The target is a PadR family transcriptional regulator from the TACK group, and the sequence used may be one domain of it: MIAMCGGKNCSHGGGCHGEERHICLKEVPVRGLLHLFILSLVKNGYVYGAEIYRALREKCGVEAPKALIYGLLRRMEHAGLIASSWDVEGGGPARRKYVISEEGLDYLKDSVENLRKAKGLIDILLTGNMGKQA

The starting binder is a 69-residue minibinder: SPLSEKEILGILSIIAANMLPPDSDAEAREALEDAEFVLRYAKENNAPPEIIEFLEEEVEKARRRLRRR

Computed backbone of the complex, before any changes:
Amino acid sequence: MIAMCGGKNCSHGGGCHGEERHICLKEVPVRGLLHLFILSLVKNGYVYGAEIYRALREKCGVEAPKALIYGLLRRMEHAGLIASSWDVEGGGPARRKYVISEEGLDYLKDSVENLRKAKGLIDILLTGNMGKQA
Amino acid sequence: SPLSEKEILGILSIIAANMLPPDSDAEAREALEDAEFVLRYAKENNAPPEIIEFLEEEVEKARRRLRRR
């Protein structure tokens, strides 16, 4: 249901087009948050790409192309936030299994705290107590 | 209030994107496009000048990352 942001807005002549391939929540690009959503899912036991893809849609309300999700997983592994191995259990094709690293746990904790602080500052501006203009 | 929930979400996404720097020109371009979208939206919805200045700085940072290539 949640689609690429730009595509939705173009249906009424808003000037938006498929050239702007945003991953959106509430019609706002959230691609920058996506790796944190994925990292949180891995921490909470979603350890295969298919599980992460489904959970991102079902729990976070964000639908992203599978290629983007796998690219983010690769970037996070390169950065040391997760590790992977091949899971050959079950007799089917091997599946890549992801696990969050200690660095990933620290990164997630720090990132969420930084975002909470940033939101707090934005909330001060939103109350309008000090920001009203003449 | 002058900021919508959409503007807050966009700002948080820009901040979060800076936490995991792009690995490629394509990723850097996508980050710039996202920042430009949020700045445009904020201007069209008359966000406070402080927010506009923040977003302009984020767009310029994203542009510099592309130019260093």
């Amino acid at each position: 249901m949640i689609a690429m942001c730009g595509g939705k807005n173009c249906s009424h002549g808003g000037g938006c087009h498929g050239e702007e391939r945003h991953i959106c929540l509430k019609e706002v690009p959230v691609r920058g948050l996506l790796h944190l959503f994925i990292l949180s899912l891995v921490k909470n036991g979603y350890v295969y790409g298919a599980e992460i893809y489904r959970a991102l849609r079902e729990k976070c309300g964000v639908e992203a192309p599978k290629a983007l999700i796998y690219g983010l997983l690769r970037r996070m592994e390169h950065a040391g936030l997760i590790a992977s191995s091949w899971d050959v259990e079950g007799g089917g094709p091997a599946r890549r299994k992801y696990v969050i690293s200690e660095e990933g746990l620290d990164y997630l904790k720090d990132s969420v705290e930084n975002l909470r602080k940033a939101k707090g500052l934005i909330d001060i501006l939103l109350t309008g107590n000090m920001g009203k203009q003449a | 209030s002058p900021l919508s929930e959409k503007e807050i979400l966009g700002i948080l996404s820009i901040i979060a994107a800076n936490m995991l720097p792009p690995d490629s020109d394509a990723e850097a371009r996508e980050a710039l496009e996202d920042a430009e979208f949020v700045l445009r939206y904020a201007k069209e919805n008359n966000a406070p000048p402080e927010i506009i200045e923040f977003l302009e700085e984020e767009v310029e940072k994203a542009r510099r990352r592309l130019r260093r290539r």

Every structure and every effect on binding described here was computed, and none was measured.

## Trial 1: P2K and A16Q

The first variant carried two mutations: P2K in the loop ahead of helix 1, and A16Q within helix 1. The model could not place the starting binder with any certainty, so neither P2 nor A16 could be assigned a partner on the target. The P2K, A16Q variant should bind the target less tightly than the parent sequence, which was therefore kept. The variant's pose was just as uncertain, and no contact explains the result. Both new side chains are longer and more polar than the ones they replaced, which may have suited a greasy surface poorly.

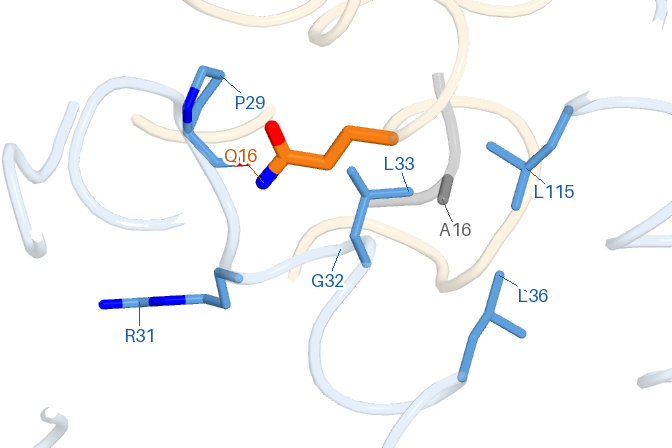
The A16Q mutation, with the old side chain in gray, the new one in orange and the target's L33, L36 and L115 among the residues in blue. Only one of the repeated predictions is pictured each time, with dashes for its possible hydrogen bonds; only those that persist from model to model count as bonds in the text.

## Trial 2: L12F and L20R

L12F fell in the middle of helix 1, and L20R in the loop just after it. Neither leucine had a dependable contact in the parent. After L12F and L20R, the binder is predicted to bind more loosely, so neither mutation was kept. The pose remained unclear. L20R replaced a hydrophobic side chain with a charged one, a possible reason for the loss, but L12F came with it and the two cannot be separated.

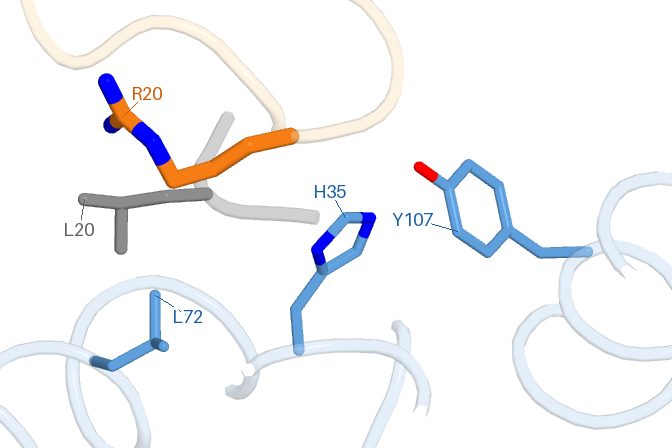
The L20R mutation near the target's H35, L72 and Y107, with the old binder laid onto the new pose.

## Trial 3: S1W, L3K and I8N

S1W and L3K changed the loop at the start of the chain, and I8N changed the first half of helix 1. Contacts for the old residues were again unresolved. The S1W, L3K, I8N form of the binder is predicted to grip the target less tightly, and the parent sequence stood. No reliable contacts emerged for the new residues either. Two hydrophobic side chains had given way to a charged one and a polar one, which probably weakened any greasy packing.

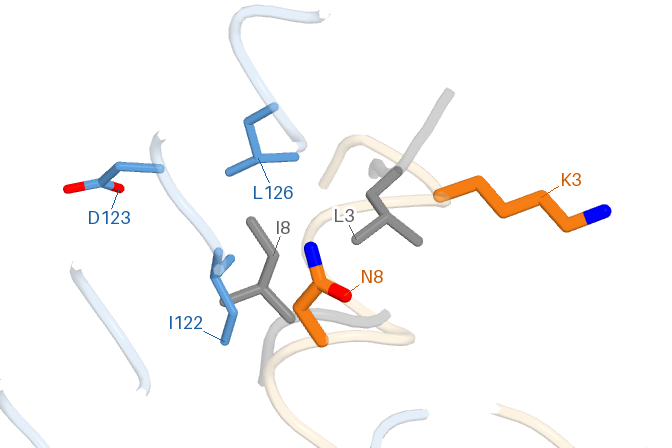
The L3K and I8N mutations near the target's I122, D123 and L126.

## Trial 4: L3A and L20D

This variant returned to two loop positions, trimming L3 to alanine and replacing L20 with aspartate. The parent still offered no trustworthy contacts for either. Predicted binding by the L3A, L20D variant trailed that of the parent sequence, and both leucines stayed. The model did not settle on a pose here either. L20D, like L20R before it, put a charge where a hydrophobic side chain had been, which may be what the two losses share.

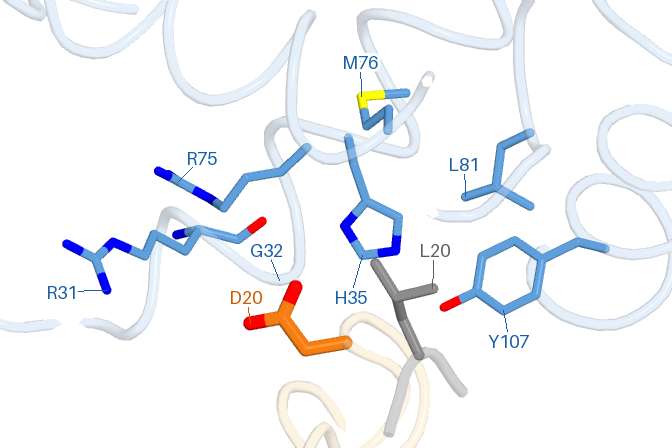
The L20D mutation near the target's H35, R75, M76 and Y107.

## Trial 5: P2V

P2V was a single mutation in the opening loop, at a residue with no assignable contact. On this prediction, P2V would make binding no different, and V2 was not carried forward. The variant's pose was as uncertain as the parent's. Proline and valine are both modest in size and nonpolar, so the swap may simply have changed little.

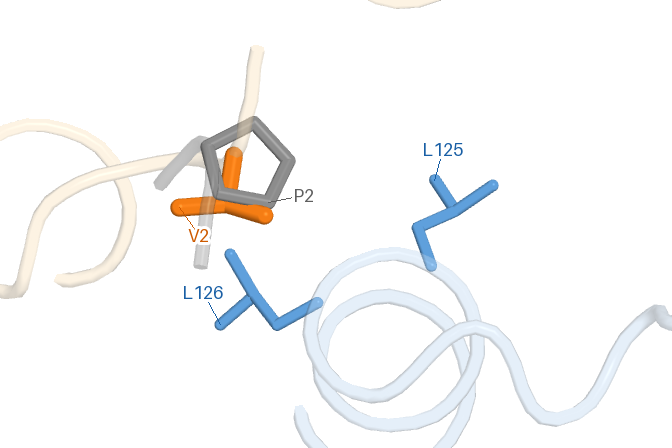
The P2V mutation near the target's L125 and L126.

## Trial 6: K6Q, E27D and V38M

Three mutations came together: K6Q early in helix 1, then E27D and V38M in helix 2. None of the old residues had a dependable contact. The K6Q, E27D, V38M variant should bind the target more tightly than the parent sequence, and all three mutations were carried forward. The model now gave a usable pose. Q6 lay against the target's V28, D27 formed a salt bridge with R75, and M38 packed against V28 and P29. Opposite charges suit D27 and R75, but E27 was acidic too, so charge alone does not explain the gain, and no one mutation can claim it.

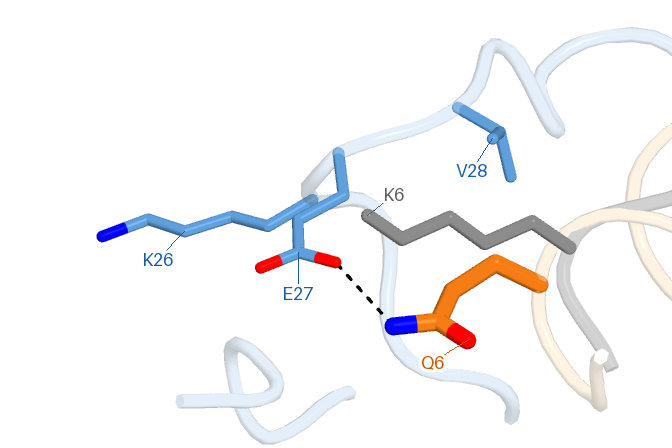
The K6Q mutation near the target's K26, E27 and V28.

## Trial 7: I14V

I14V shortened a side chain in helix 1 that had no lasting contact with the target. After I14V, the binder is predicted to bind much tighter, and V14 joined the parent sequence. V14 did not touch the target either. Elsewhere, I51 gained packing on the target's L125, while A16 lost L115 and M38 lost P29. This was a lone mutation, so the predicted gain belongs to it, but the contacts do not show why. An effect within the binder itself is possible.

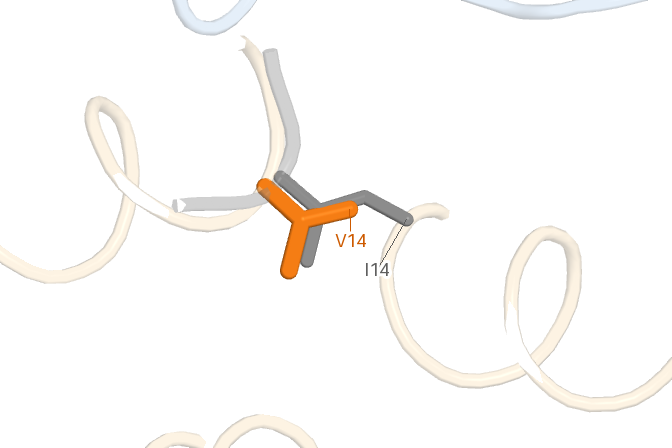
The I14V mutation, which has no target residue close enough to be drawn.

## Trial 8: D23L

D23, in the loop between helices 1 and 2, lay against the target's R75 and H78 and hydrogen-bonded to H78. The D23L form of the binder is predicted to grip the target far less tightly, so D23 stayed. L23 packed on the target's H35 instead. L20 gained Y107 but lost its backbone hydrogen bond to R75, and S13 lost its hydrogen bond to the backbone of V30. The likeliest reason is the loss of an acidic side chain facing the basic R75.

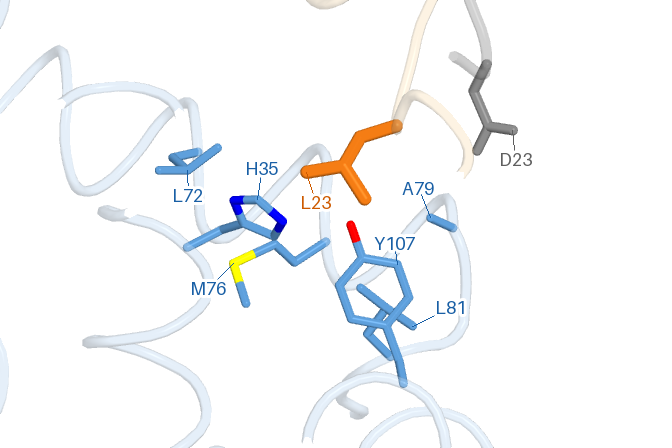
The D23L mutation near the target's H35, L72 and Y107, with the old binder laid onto the new pose.

## Trial 9: S1P and D27G

S1P altered the first residue, which touched nothing steadily. In helix 2, D27G removed the side chain that formed a salt bridge with the target's R75. Predicted binding by the S1P, D27G variant trailed that of the parent sequence by a wide margin, and neither mutation was kept. P1 and G27 made no steady contacts. D23 picked up a salt bridge with R75 but lost its hydrogen bond to H78, and I11 came away from I122. Losing the charge at position 27 probably hurt, though S1P may have contributed.

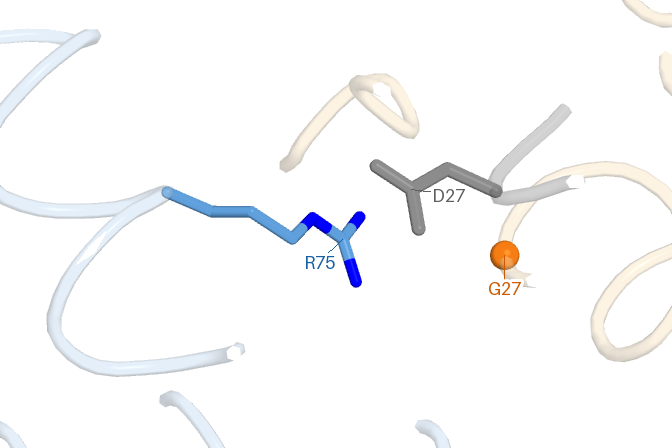
The D27G mutation beside the target's R75.

## Trial 10: A16S and Y41A

In helix 1, A16 packed on the target's L33; in helix 2, Y41 packed on V28. This variant changed them to serine and alanine. On this prediction, A16S and Y41A together would make binding much weaker, and the parent sequence was kept. S16 moved to L115 and hydrogen-bonded to the backbone of G32, while A41 touched nothing steadily. I11 also lost I122, and E30 lost its salt bridge with R31. The missing aromatic ring at position 41 may be part of the cost, but A16S cannot be ruled out.

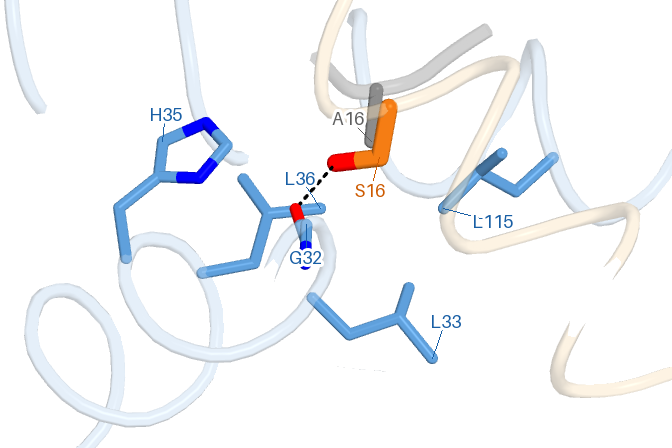
The A16S mutation near the target's G32, L33 and L115.

## Trial 11: S13E and D27W

S13, in helix 1, packed on the target's V30 and L33 and hydrogen-bonded to the backbone of V30 and G32. D27 held its salt bridge with R75. The S13E, D27W variant should bind the target far less tightly than the parent sequence, which remained in place. The model lost its confident pose, so E13 and W27 had no contacts to compare. Tryptophan cannot replace the negative charge opposite R75, a plausible part of the loss, while the share due to S13E is unknown.

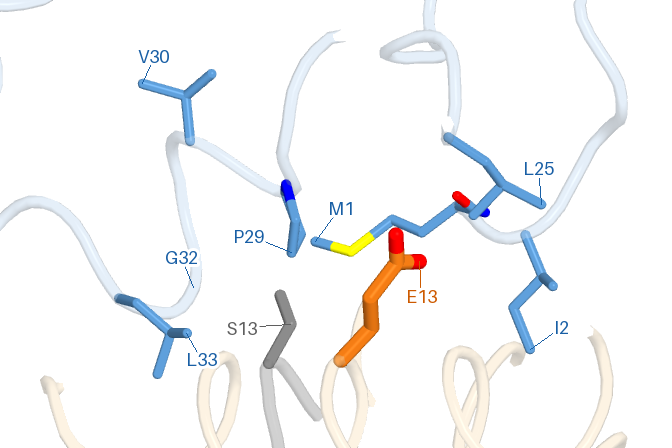
The S13E mutation near the target's V30, G32 and L33.

## Trial 12: Q6R and I11T

Both mutations lay in helix 1. Q6 packed on the target's L25 and V28 and hydrogen-bonded to the backbone of E27, and I11 packed on I122. After Q6R and I11T, the binder is predicted to bind much more loosely, and neither was adopted. R6 packed on K26 and V28 and hydrogen-bonded to the backbone of K26, while T11 still reached I122. E33 lost its salt bridge with R31, and I51 lost L125. R6 brought a positive charge up to the positive K26, which may have been unfavorable, but the more polar T11 is also a candidate.

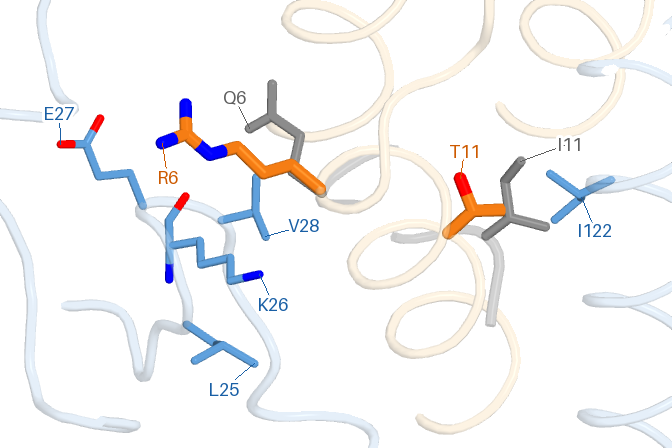
The Q6R and I11T mutations near the target's K26, V28 and I122.

## Trial 13: S13E, E33A and D34Y

S13E returned, now with two helix 2 mutations, E33A and D34Y. S13 touched the target's V30 and L33 as before, while E33 and D34 each formed a salt bridge with R31, and D34 also packed on P29. The S13E, E33A, D34Y form of the binder is predicted to grip the target far less tightly, and the parent sequence was retained. No reliable pose survived. Removing two acids that faced R31 is a likely contributor, though the three mutations cannot be weighed separately.

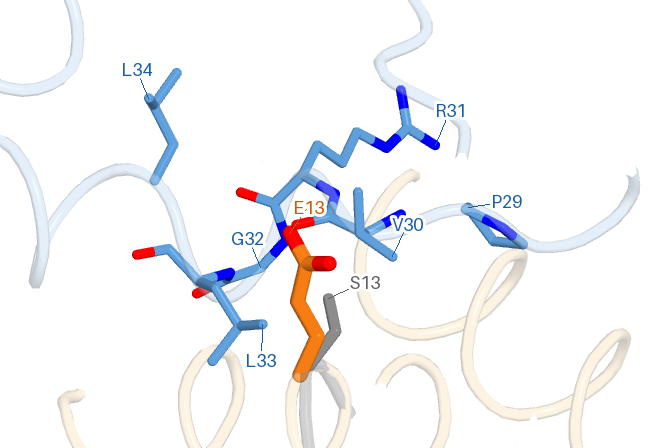
The S13E mutation near the target's V30, G32 and L33, with the variant laid onto the earlier design's pose.

## Trial 14: P2G, D34Q and P48I

P2 had no steady contact. D34 packed on the target's P29 and R31 and formed a salt bridge with R31, and P48, in the loop before helix 3, packed on M130. Predicted binding by the P2G, D34Q, P48I variant trailed that of the parent sequence by a long way, and all three mutations were dropped. G2 only grazed L126, Q34 kept R31 and hydrogen-bonded to the backbone of G32, and I48 shifted to L125. The salt bridges from positions 33 and 34 to R31 were both gone. Glutamine's lack of charge may account for part of this.

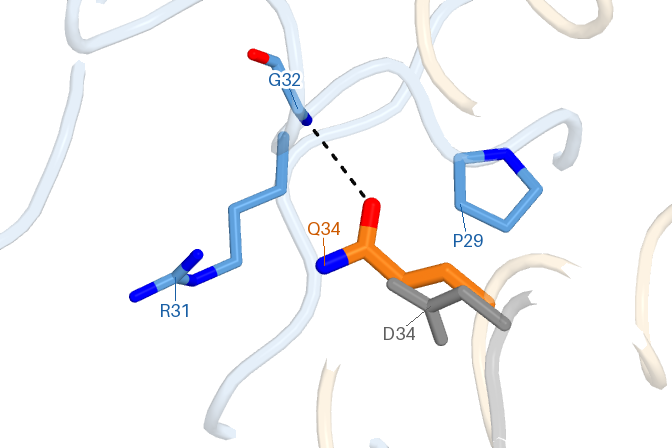
The D34Q mutation near the target's P29, R31 and G32.

## Trial 15: S1E, P21G and E30Q

S1 made no steady contact, P21 gave a backbone hydrogen bond to the target's R75, and E30, in helix 2, formed a salt bridge with R31. On this prediction, S1E, P21G and E30Q together would make binding much weaker, and the parent sequence stayed unchanged. E1 made slight contact with L126, G21 kept its backbone hydrogen bond, and Q30 still packed on R31, but without the salt bridge. D23 also lost its hydrogen bond to H78. The neutral side chain at position 30 probably mattered, but its partners may have too.

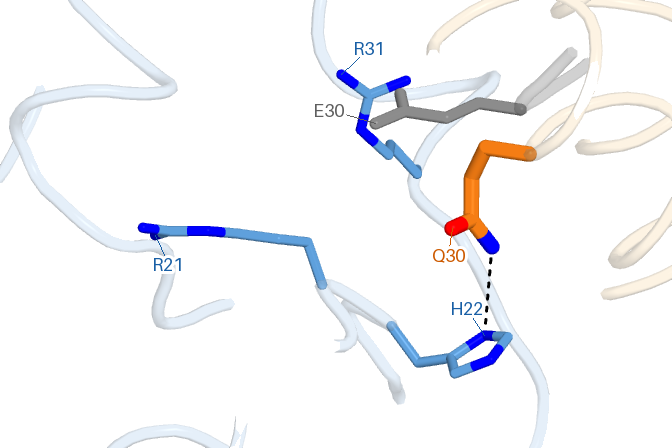
The E30Q mutation near the target's R21, H22 and R31.

## Trial 16: L3F and I11V

L3, in the opening loop, packed on the target's L126, and I11, in helix 1, packed on I122. The L3F, I11V variant should bind the target more tightly than the parent sequence, and both mutations were carried forward. F3 and V11 kept their predecessors' partners. L12 gained A118, while Q6 lost V28 and I51 lost L125. The larger aromatic side chain may cover L126 better, but the pair was never split, so the credit is shared.

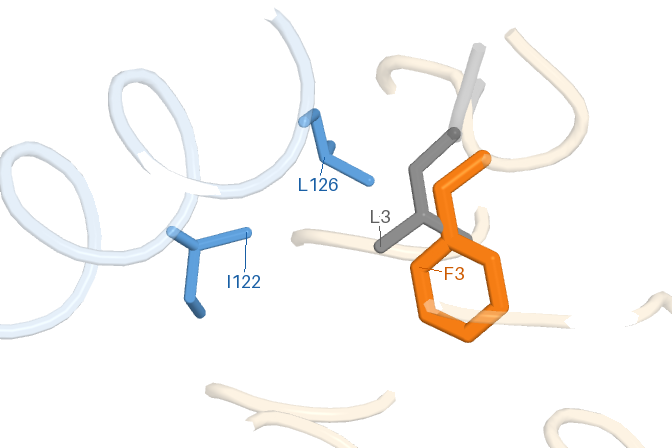
The L3F mutation near the target's I122 and L126.

## Trial 17: F37M and E50F

F37, in helix 2, packed on the target's P29, and E50, at the start of helix 3, packed on L125. After F37M and E50F, the binder is predicted to bind much more loosely, so both old residues stayed. M37 touched H22 and P29, and F50 touched L125 and L126, yet F3 lost L126. The bulky F50 may have competed with F3 for that leucine. The gains in local contact did not pay off overall.

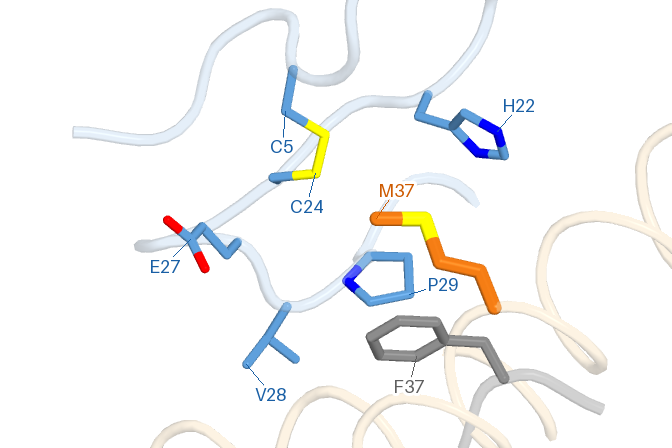
The F37M mutation near the target's H22, V28 and P29.

## Trial 18: L9I

L9, in helix 1, made only light contact with the target's L25, V30 and L33. The L9I form of the binder is predicted to grip the target far less tightly, and L9 was kept. I9 grazed the same three residues, but the whole pose shifted: Q6 lost L25, I8 lost I122, and L20 lost its backbone hydrogen bond to R75. Leucine and isoleucine match in size and polarity, so simple chemistry does not explain the drop.

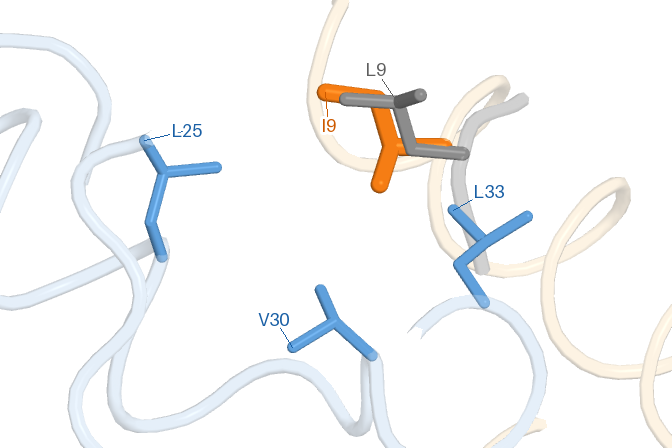
The L9I mutation near the target's L25, V30 and L33.

## The best design and what this target wants

The best design overall carries L3F, K6Q, I11V, I14V, E27D and V38M, and is predicted to bind far more tightly than the starting binder: SPFSEQEILGVLSVIAANMLPPDSDADAREALEDAEFMLRYAKENNAPPEIIEFLEEEVEKARRRLRRR

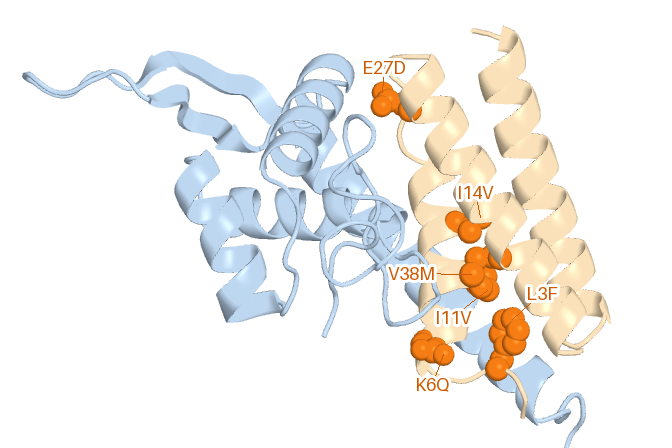
The whole final complex, with the target in pale blue, the binder in pale orange and the side chains that differ from the start as orange spheres.

The predictions favor a hydrophobic face on helix 1. I8, V11, L12, I15 and M19 meet the target's I122, L126, L115, A118 and Y107, with F3 adding to the L126 contact. Polar or charged replacements at positions 3, 8 and 11 appeared only in losing variants, always alongside other mutations. L20 also looks best left hydrophobic, since both charged replacements lost in company.

They also favor acids facing the target's basic residues: D23 and D27 toward R75, and E30, E33 and D34 toward R21 and R31. The evidence is cleanest at D23, which was tested alone. At the other four, every replacement that removed the charge lost, but never by itself.

S13 and A16 are best kept as they are, though their replacements were also tested only in company. A neutral Q6 looks preferable to a positive side chain near K26, and Y41 and F37 are worth keeping against V28 and P29. Finally, the predictions suggest that a mutation can matter without an obvious contact: I14V alone helped greatly and L9I alone hurt greatly, so even mild changes within helix 1 deserve testing one at a time.